# Designing a minibinder against MerR

The target was the mercuric resistance operon regulatory protein, a MerR family transcriptional regulator from Pseudomonadota.

Target sequence: MPAIAPATIDGLSQLADIDVDTIVKYEGLGLMPKPRLRSGRRTSTPYHQEHLDRLNFIRRALALGFSLEAVADLLGVRGGMRTCGDIYLIANRQLEEIRQRIAHLQQIEQQLAPLVEACPRIGDARGCPIWQALQEHPKQA

Starting binder: SSEIFKRIARRSRKEYKKIIKAIKKEIKDIKKSGKNDDAASEKLYDLVEDVEYLELSVSALANQ

Modelled complex:
């Protein structure tokens, strides 16, 4: 019984729900196993389950906030053997970037929260402390 | 780094453009031969499909 697998790039695109041009870009960047051309030493089915698994891997990593560069490092595009230690270093770097983003959001919260608390919630926008804090307030002559 | 991707993309585009040129010449030669049996038609189909794929790849890599 044949396994369900993508056979063409259109089939792969449909199964992965990823645009054909994105898949082709990933192939040209070395993030995907390269398909063989139809005219050369091609098989009749240039795409297999491993290509779908690779696209799902890339999608999951991107969803965690890994850059495409980090995904390339995970996949060994730059060469070299991948060890658990290598993966740890890449993931830990992403975790540190996430922590920095959280800290920045916390700083924004600390700035915005007192403005929201000070807002009387009524009256003209020109007298709103939120509006005034966001506006460069020109002096009246 | 993004400089690595720019280098890979540039190399891939150069290689693909050379292959496209060679395939287009092969297509032209088959058409000039006047052969239109099933084998020639299947070969032309494969060559045209390869050109379409490679041209899409060249375009997709242009923004890298």
């Amino acid at each position: 019984m044949p396994a369900i697998a993508p056979a063409t790039i259109d089939g792969l695109s449909q199964l992965a729900d990823i645009d054909v041009d994105t898949i082709v870009k990933y192939e040209g960047l070395g993030l995907m196993p390269k398909p063989r051309l139809r005219s050369g030493r091609r098989t009749s089915t240039p795409y297999h389950q491993e290509h779908l698994d690779r696209l799902n891997f890339i999608r999951r990593a991107l969803a965690l906030g890994f850059s495409l560069e980090a995904v390339a490092d995970l996949l060994g595009v730059r060469g070299g053997m991948r060890t658990c230690g290598d993966i740890y270093l890449i993931a830990n770097r992403q975790l540190e970037e996430i922590r920095q983003r959280i800290a920045h959001l916390q700083q924004i919260e600390q700035q915005l929260a007192p403005l929201v608390e000070a807002c009387p919630r009524i009256g003209d926008a020109r007298g709103c402390p939120i509006w005034q804090a966001l506006q460069e307030h020109p002096k009246q002559a | 780094s993004s400089e690595i991707f720019k280098r890979i993309a540039r190399r891939s585009r150069k290689e693909y453009k050379k292959i496209i040129k060679a395939i287009k010449k092969e297509i032209k030669d088959i058409k000039k031969s006047g052969k239109n049996d099933d084998a020639a038609s299947e070969k032309l189909y494969d060559l045209v499909e390869d050109v379409e794929y490679l041209e899409l790849s060249v375009s997709a890599l242009a923004n890298q």

Every structure and binding outcome here was predicted by computer, not measured.

## The two binder helices and their ends

The p.Lys43Arg + p.Gln64Val variant, modelled with the target, was seemingly a weaker binder than the starting design, our baseline. On the binder's second helix, arginine kept lysine's hydrogen bond to the backbone of target Ser39 and added packing there. At the C-terminus, valine still lay against target Leu29 but could not make glutamine's hydrogen bond to target Lys25, a possible cost in this setting.

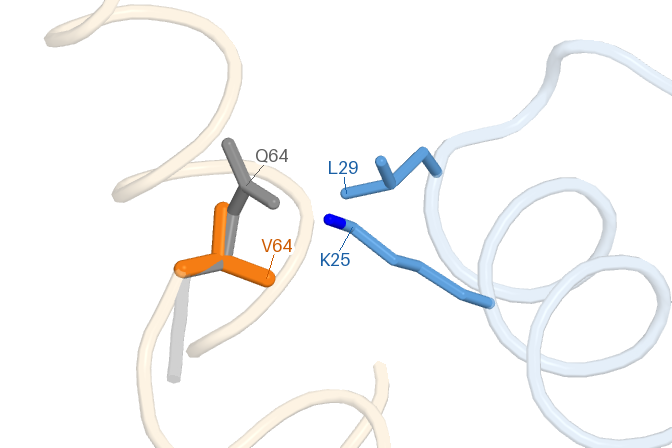
Close-up of p.Gln64Val with target Lys25 and Leu29, showing the old side chain in gray, the new in orange and target residues in blue. Dashes in these pictures mark polar contacts in a single prediction; only those that persist from model to model count as bonds in the text.

With p.Phe5Met + p.Leu47Ala, the binder was predicted to grip far worse, and could not be placed reliably. Phe5, on the first helix, had rested against target Leu29, Leu68, Glu69 and Ala72, and Leu47 against target Ser39. Trading a broad ring for a flexible chain, or leucine for a methyl group, could each have thinned the packing.

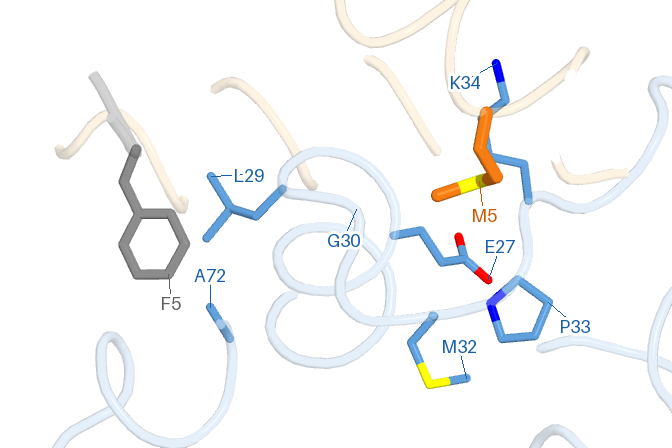
p.Phe5Met laid onto the earlier pose, near target residues including Leu29 and Ala72.

The pair p.Ser1Lys + p.Leu61Glu made predicted binding much weaker, leaving no dependable structure. Ser1 had bonded to target Glu69 through its backbone, which lysine could also do. I suspect position 61 more, since a charge replaced a leucine lying on the target's nonpolar Gly28 and Leu29.

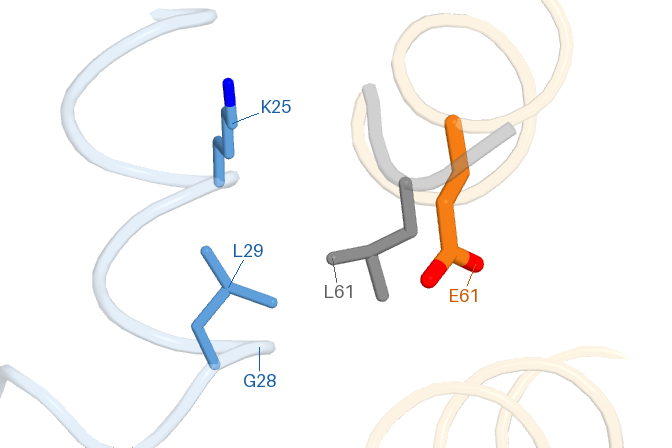
p.Leu61Glu laid onto the earlier pose, with target Lys25, Gly28 and Leu29.

In mutant p.Ser12Val + p.Leu47Ile, computed binding was greatly diminished and the pose uncertain. Valine lacked the hydroxyl with which Ser12 had bonded to the backbone of target Gly28. Isoleucine also reshaped the side chain beside target Ser39, so either could have been responsible.

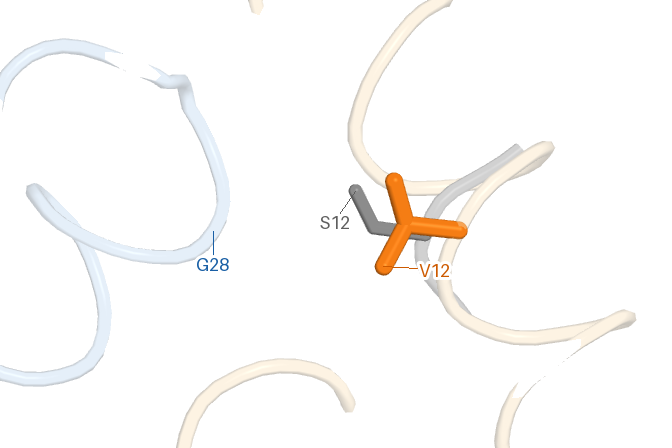
p.Ser12Val laid onto the earlier pose, beside target Gly28.

The p.Ser1Lys + p.Ala60Glu variant was dropped, with far poorer predicted binding and no settled pose. Ala60 had packed on target Lys25. Glutamate might seem a natural partner for lysine, but it may have been too large there, and Ser1 had changed as well.

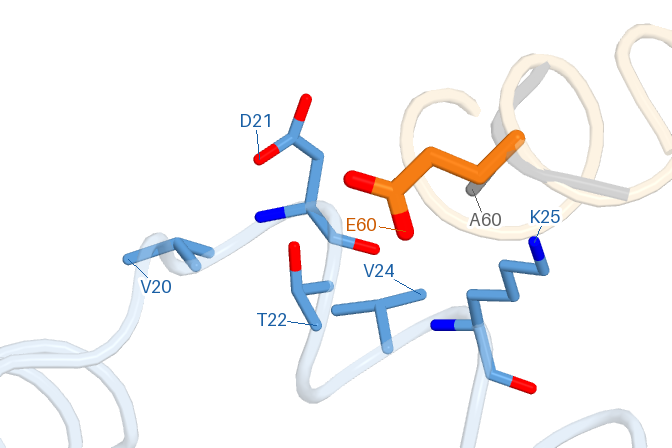
p.Ala60Glu laid onto the earlier pose, near target Asp21, Val24 and Lys25.

## The target's Arg38 loop and Arg78 patch

Modelled with the target, p.Glu3Ala + p.Asp50Glu appeared a far weaker binder, without a trustworthy pose. Binder Glu3 had made no lasting contact. Asp50, however, had packed on target Leu37 and Arg38 and hydrogen-bonded to Ser39 and the backbone of both Arg38 and Ser39. Glutamate kept the charge, but its extra carbon probably spoiled that geometry.

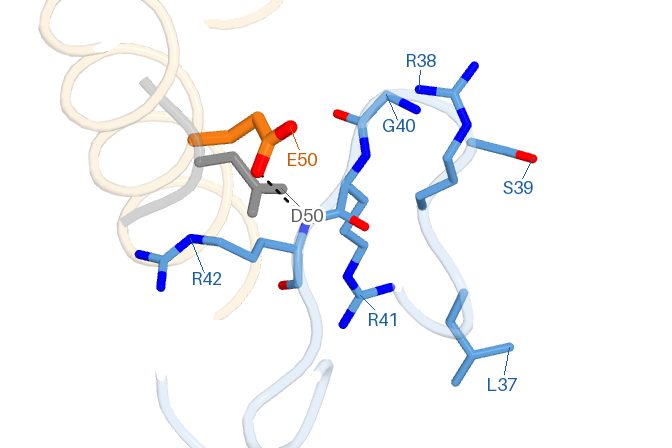
p.Asp50Glu beside the target loop from Leu37 to Arg42.

With p.Ile4Trp + p.Ile8Gln, the binder was predicted to grip better, and this became the baseline. Ile4 had touched target Arg78, whereas the broad tryptophan ring reached Val77 too. Gln8 kept isoleucine's contact with target Leu29, and binder Phe5 picked up target Leu31. Wider packing plausibly helped, though neither mutation was tested alone.

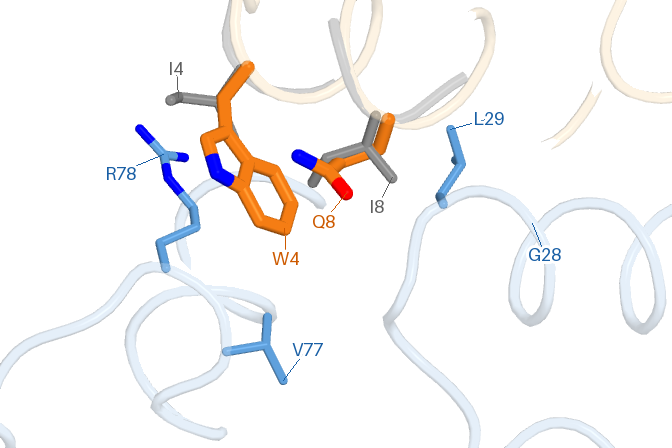
p.Ile4Trp and p.Ile8Gln with target Gly28, Leu29, Val77 and Arg78.

Introducing p.Asp50Tyr + p.Ala60Gly made computed binding much weaker and the placement unreliable. A bulky ring was unlikely to reproduce aspartate's bonds to the target loop. Ala60 by now only grazed target Asp21, Val24 and Lys25, but glycine may have loosened the binder's helix.

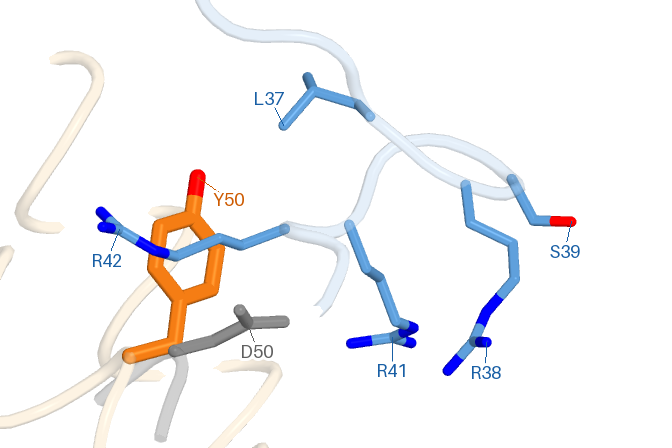
p.Asp50Tyr with target Leu37, Arg38, Ser39, Arg41 and Arg42.

Mutant p.Lys43Arg + p.Glu52Ala had enhanced predicted binding, and both mutations joined the baseline. Lys43 had no longer been making steady contact, and arginine restored the hydrogen bond to the backbone of target Ser39. Binder position 52 had no steady target contact before or after, so any contribution was presumably indirect. Arginine had appeared in a losing pair earlier, so context seemed to matter.

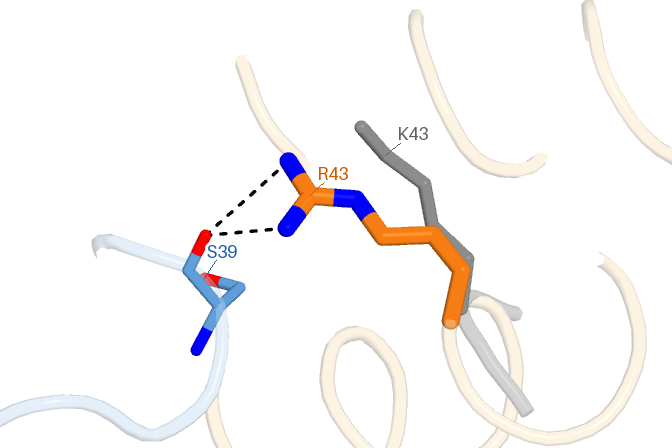
p.Lys43Arg beside target Ser39.

## Around target Gly28 and Leu29

The p.Leu56Glu + p.Leu61Lys variant was set aside, predicted to bind far worse and lacking a credible pose. Leu56 had covered target Val24, and Leu61 had lain across target Lys25, Gly28 and Leu29. Charges probably suited this largely nonpolar surface poorly.

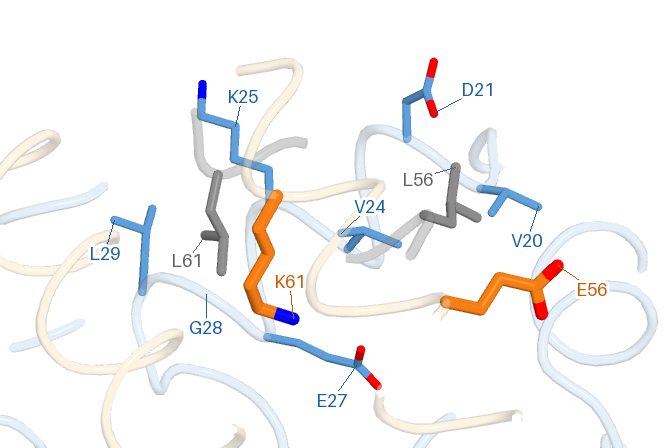
p.Leu56Glu and p.Leu61Lys with target residues including Val24, Lys25, Gly28 and Leu29.

In the modelled complex, p.Trp4Glu + p.Ala9Val looked a much weaker binder, its position uncertain. Glutamate offered target Arg78 an opposite charge but gave up the ring that had covered it and Val77. Valine added bulk where Ala9 had just brushed target Gly28 and Leu29, perhaps crowding them.

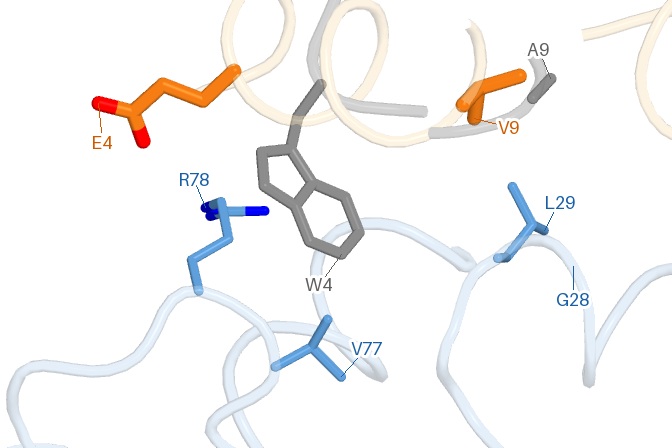
p.Trp4Glu and p.Ala9Val with target Gly28, Leu29, Val77 and Arg78.

With p.Ala9Leu + p.Asp46Asn, the predicted grip was far worse. Leu9 did pack on target Gly28 and Leu29, and binder Ala60 and Leu61 gained target Val24. But binder Phe5 lost target Leu31 and Ala72, and binder Tyr16 lost target Lys34, as though the helices had been nudged aside. Asn46 kept target Arg38, without aspartate's complementary charge, and lost Ser39. New contacts had not meant a better design.

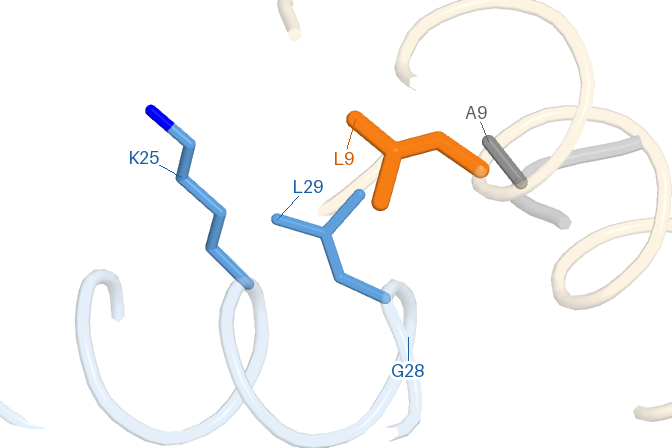
p.Ala9Leu with target Lys25, Gly28 and Leu29.

The mutations p.Asp46Glu + p.Leu61Val made modelled binding weaker. Glu46 held target Arg38 but lost Ser39, while the shorter Val61 kept target Gly28 and Leu29 but lost Lys25. Binder Ala60 picked up that lysine, yet binder Tyr16 and Glu49 lost target Lys34 and Arg38, respectively. Even conservative swaps seemed to disturb the fit.

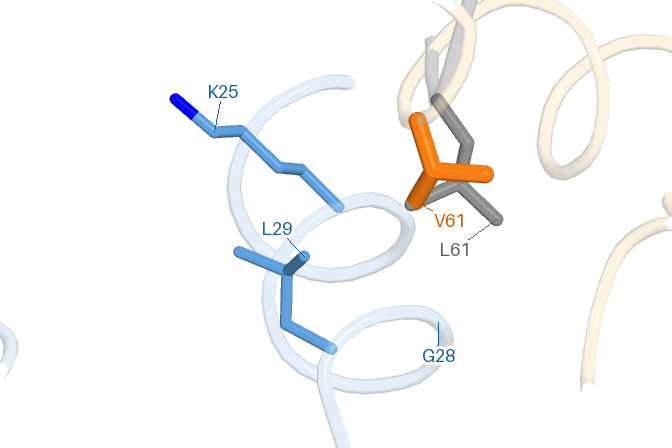
p.Leu61Val with target Lys25, Gly28 and Leu29.

For mutant p.Trp4Ile + p.Arg43Glu, predicted binding was sharply diminished, with no reliable complex. Isoleucine withdrew the ring from target Val77 and Arg78, though the starting design had managed with it. Glutamate could not donate arginine's hydrogen bond to the backbone of target Ser39, which may have added to the cost.

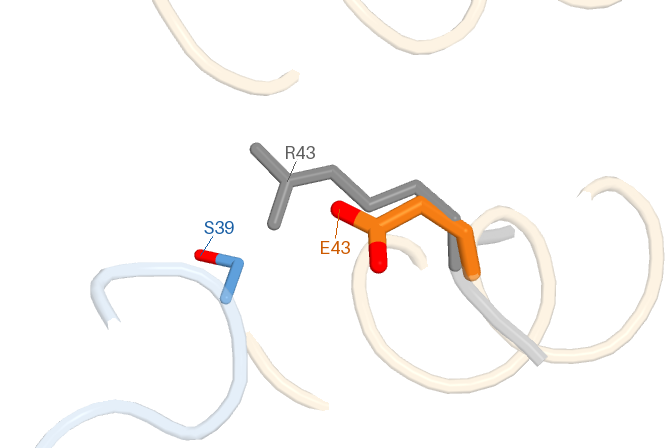
p.Arg43Glu laid onto the earlier pose, beside target Ser39.

The p.Ser12Phe + p.Leu61Tyr variant was discarded, its computed binding far worse and its pose unresolved. Both old residues had sat against target Gly28, where the absence of a side chain allows a close approach. The rings were probably too large, and phenylalanine also removed serine's hydrogen bond.

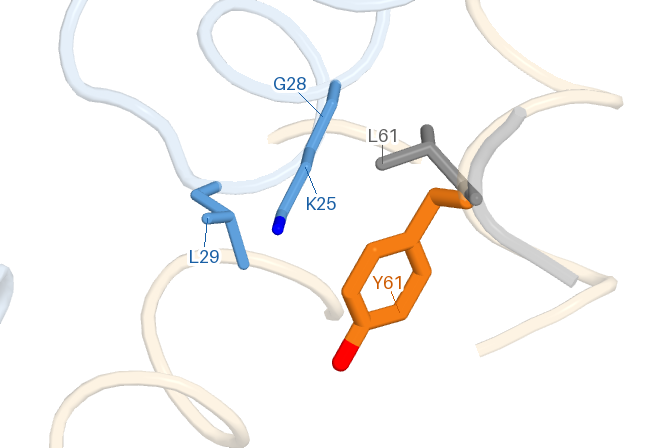
p.Leu61Tyr with target Lys25, Gly28 and Leu29.

## The target's Ser39 loop and the contacts at Leu29

Modelled against the target, p.Arg43Trp + p.Asp50Glu was seemingly a far weaker binder, with no convincing placement. Both original residues had hydrogen-bonded to the backbone of target Ser39, so the pair may have unfastened that loop from two sides.

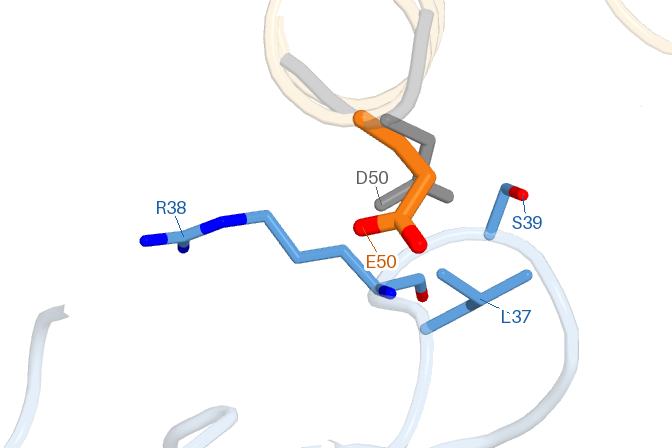
p.Asp50Glu laid onto the earlier pose, with target Leu37, Arg38 and Ser39.

With p.Ala9Glu + p.Asp50Glu, the binder was expected to grip far worse. This time a structure showed Glu50 packing on target Arg42, as did binder Tyr53, with aspartate's hydrogen bonds all gone. Binder Arg43 lost its bond to target Ser39 too. Glu9 pressed a charge against target Leu29, while binder Phe5 and Tyr16 lost target Leu31 and Lys34. This supported a need for aspartate's exact length, without isolating it.

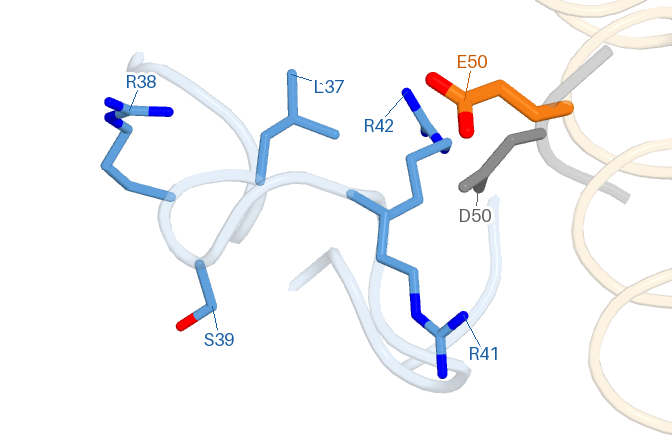
p.Asp50Glu with target Leu37, Arg38, Ser39, Arg41 and Arg42.

The combination p.Ala9Asp + p.Tyr45Phe made predicted binding much weaker. Asp9 only skimmed target Leu29, and Phe45, like tyrosine, hardly met target Arg38. Binder Ser2 lost its backbone bond to target Glu69, and binder Arg43 came near the like-charged target Arg41. These small changes did not clearly explain so large a drop.

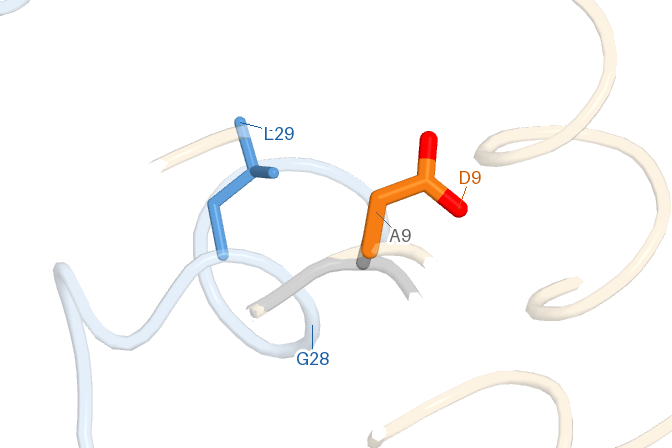
p.Ala9Asp with target Gly28 and Leu29.

In mutant p.Ile19Gln + p.Gln64Val, computed binding was enhanced, and both mutations were kept. Gln19, like isoleucine, scarcely reached target Leu37. Val64 kept the contact with target Leu29, and unlike in the first mutant, Gln64 had no hydrogen bond to give up, which may explain why valine now suited. Binder Ala60 gained target Lys25, while binder Ser2 lost its bond to target Glu69. The contacts explained the gain only partly.

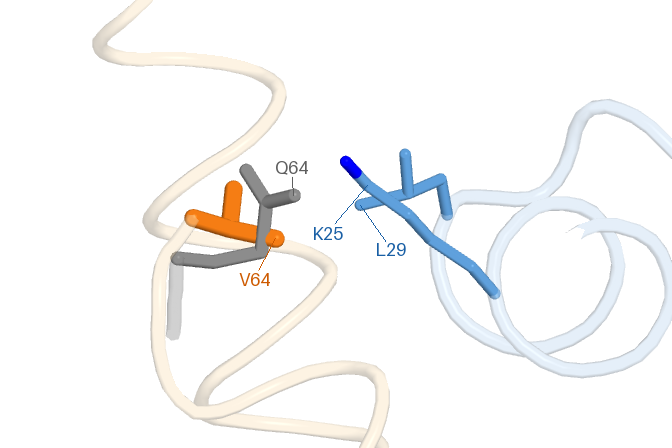
p.Gln64Val with target Lys25 and Leu29.

## The whole interface

That mutant was the best overall, carrying p.Ile4Trp + p.Ile8Gln + p.Ile19Gln + p.Lys43Arg + p.Glu52Ala + p.Gln64Val. Its interface was modelled with confidence, and it was predicted to bind far better than the starting design.

Final binder: SSEWFKRQARRSRKEYKKQIKAIKKEIKDIKKSGKNDDAASERLYDLVEDVAYLELSVSALANV

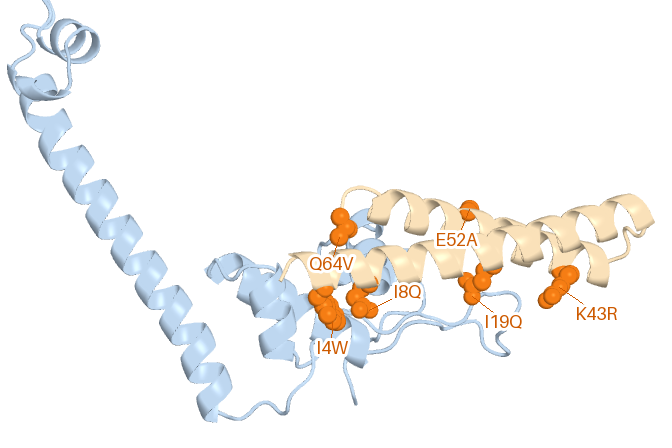
The final complex, with the target pale blue, the binder pale orange and the side chains that differ from the start as orange spheres.

So what did this target want? Because mutations came in pairs, each preference remained an inference. On the binder's first helix, the predictions favored aromatic rings: Trp4 over target Val77 and Arg78, and Phe5 among target Leu29, Leu31, Leu68, Glu69 and Ala72. Beside target Gly28 they favored small residues, Ala9 and the hydrogen-bonding Ser12.

On the second helix, they favored precise polar contacts with the target's Arg38 and Ser39 loop, from the short acids Asp46 and Asp50 and the hydrogen-bond donor Arg43. Binder Tyr53, never mutated, packed on target Val24, Pro35 and Leu37 and bonded to Glu27. Beyond it, the predictions favored nonpolar Leu56, Ala60 and Leu61 along target Val24 to Leu29, with Val64 acceptable at the tip.

They argued against enlarging binder positions 9 and 12, lengthening or replacing Asp50, and putting charges at 56, 60 or 61, where a close fit seemed to count for more than a nearby opposite charge.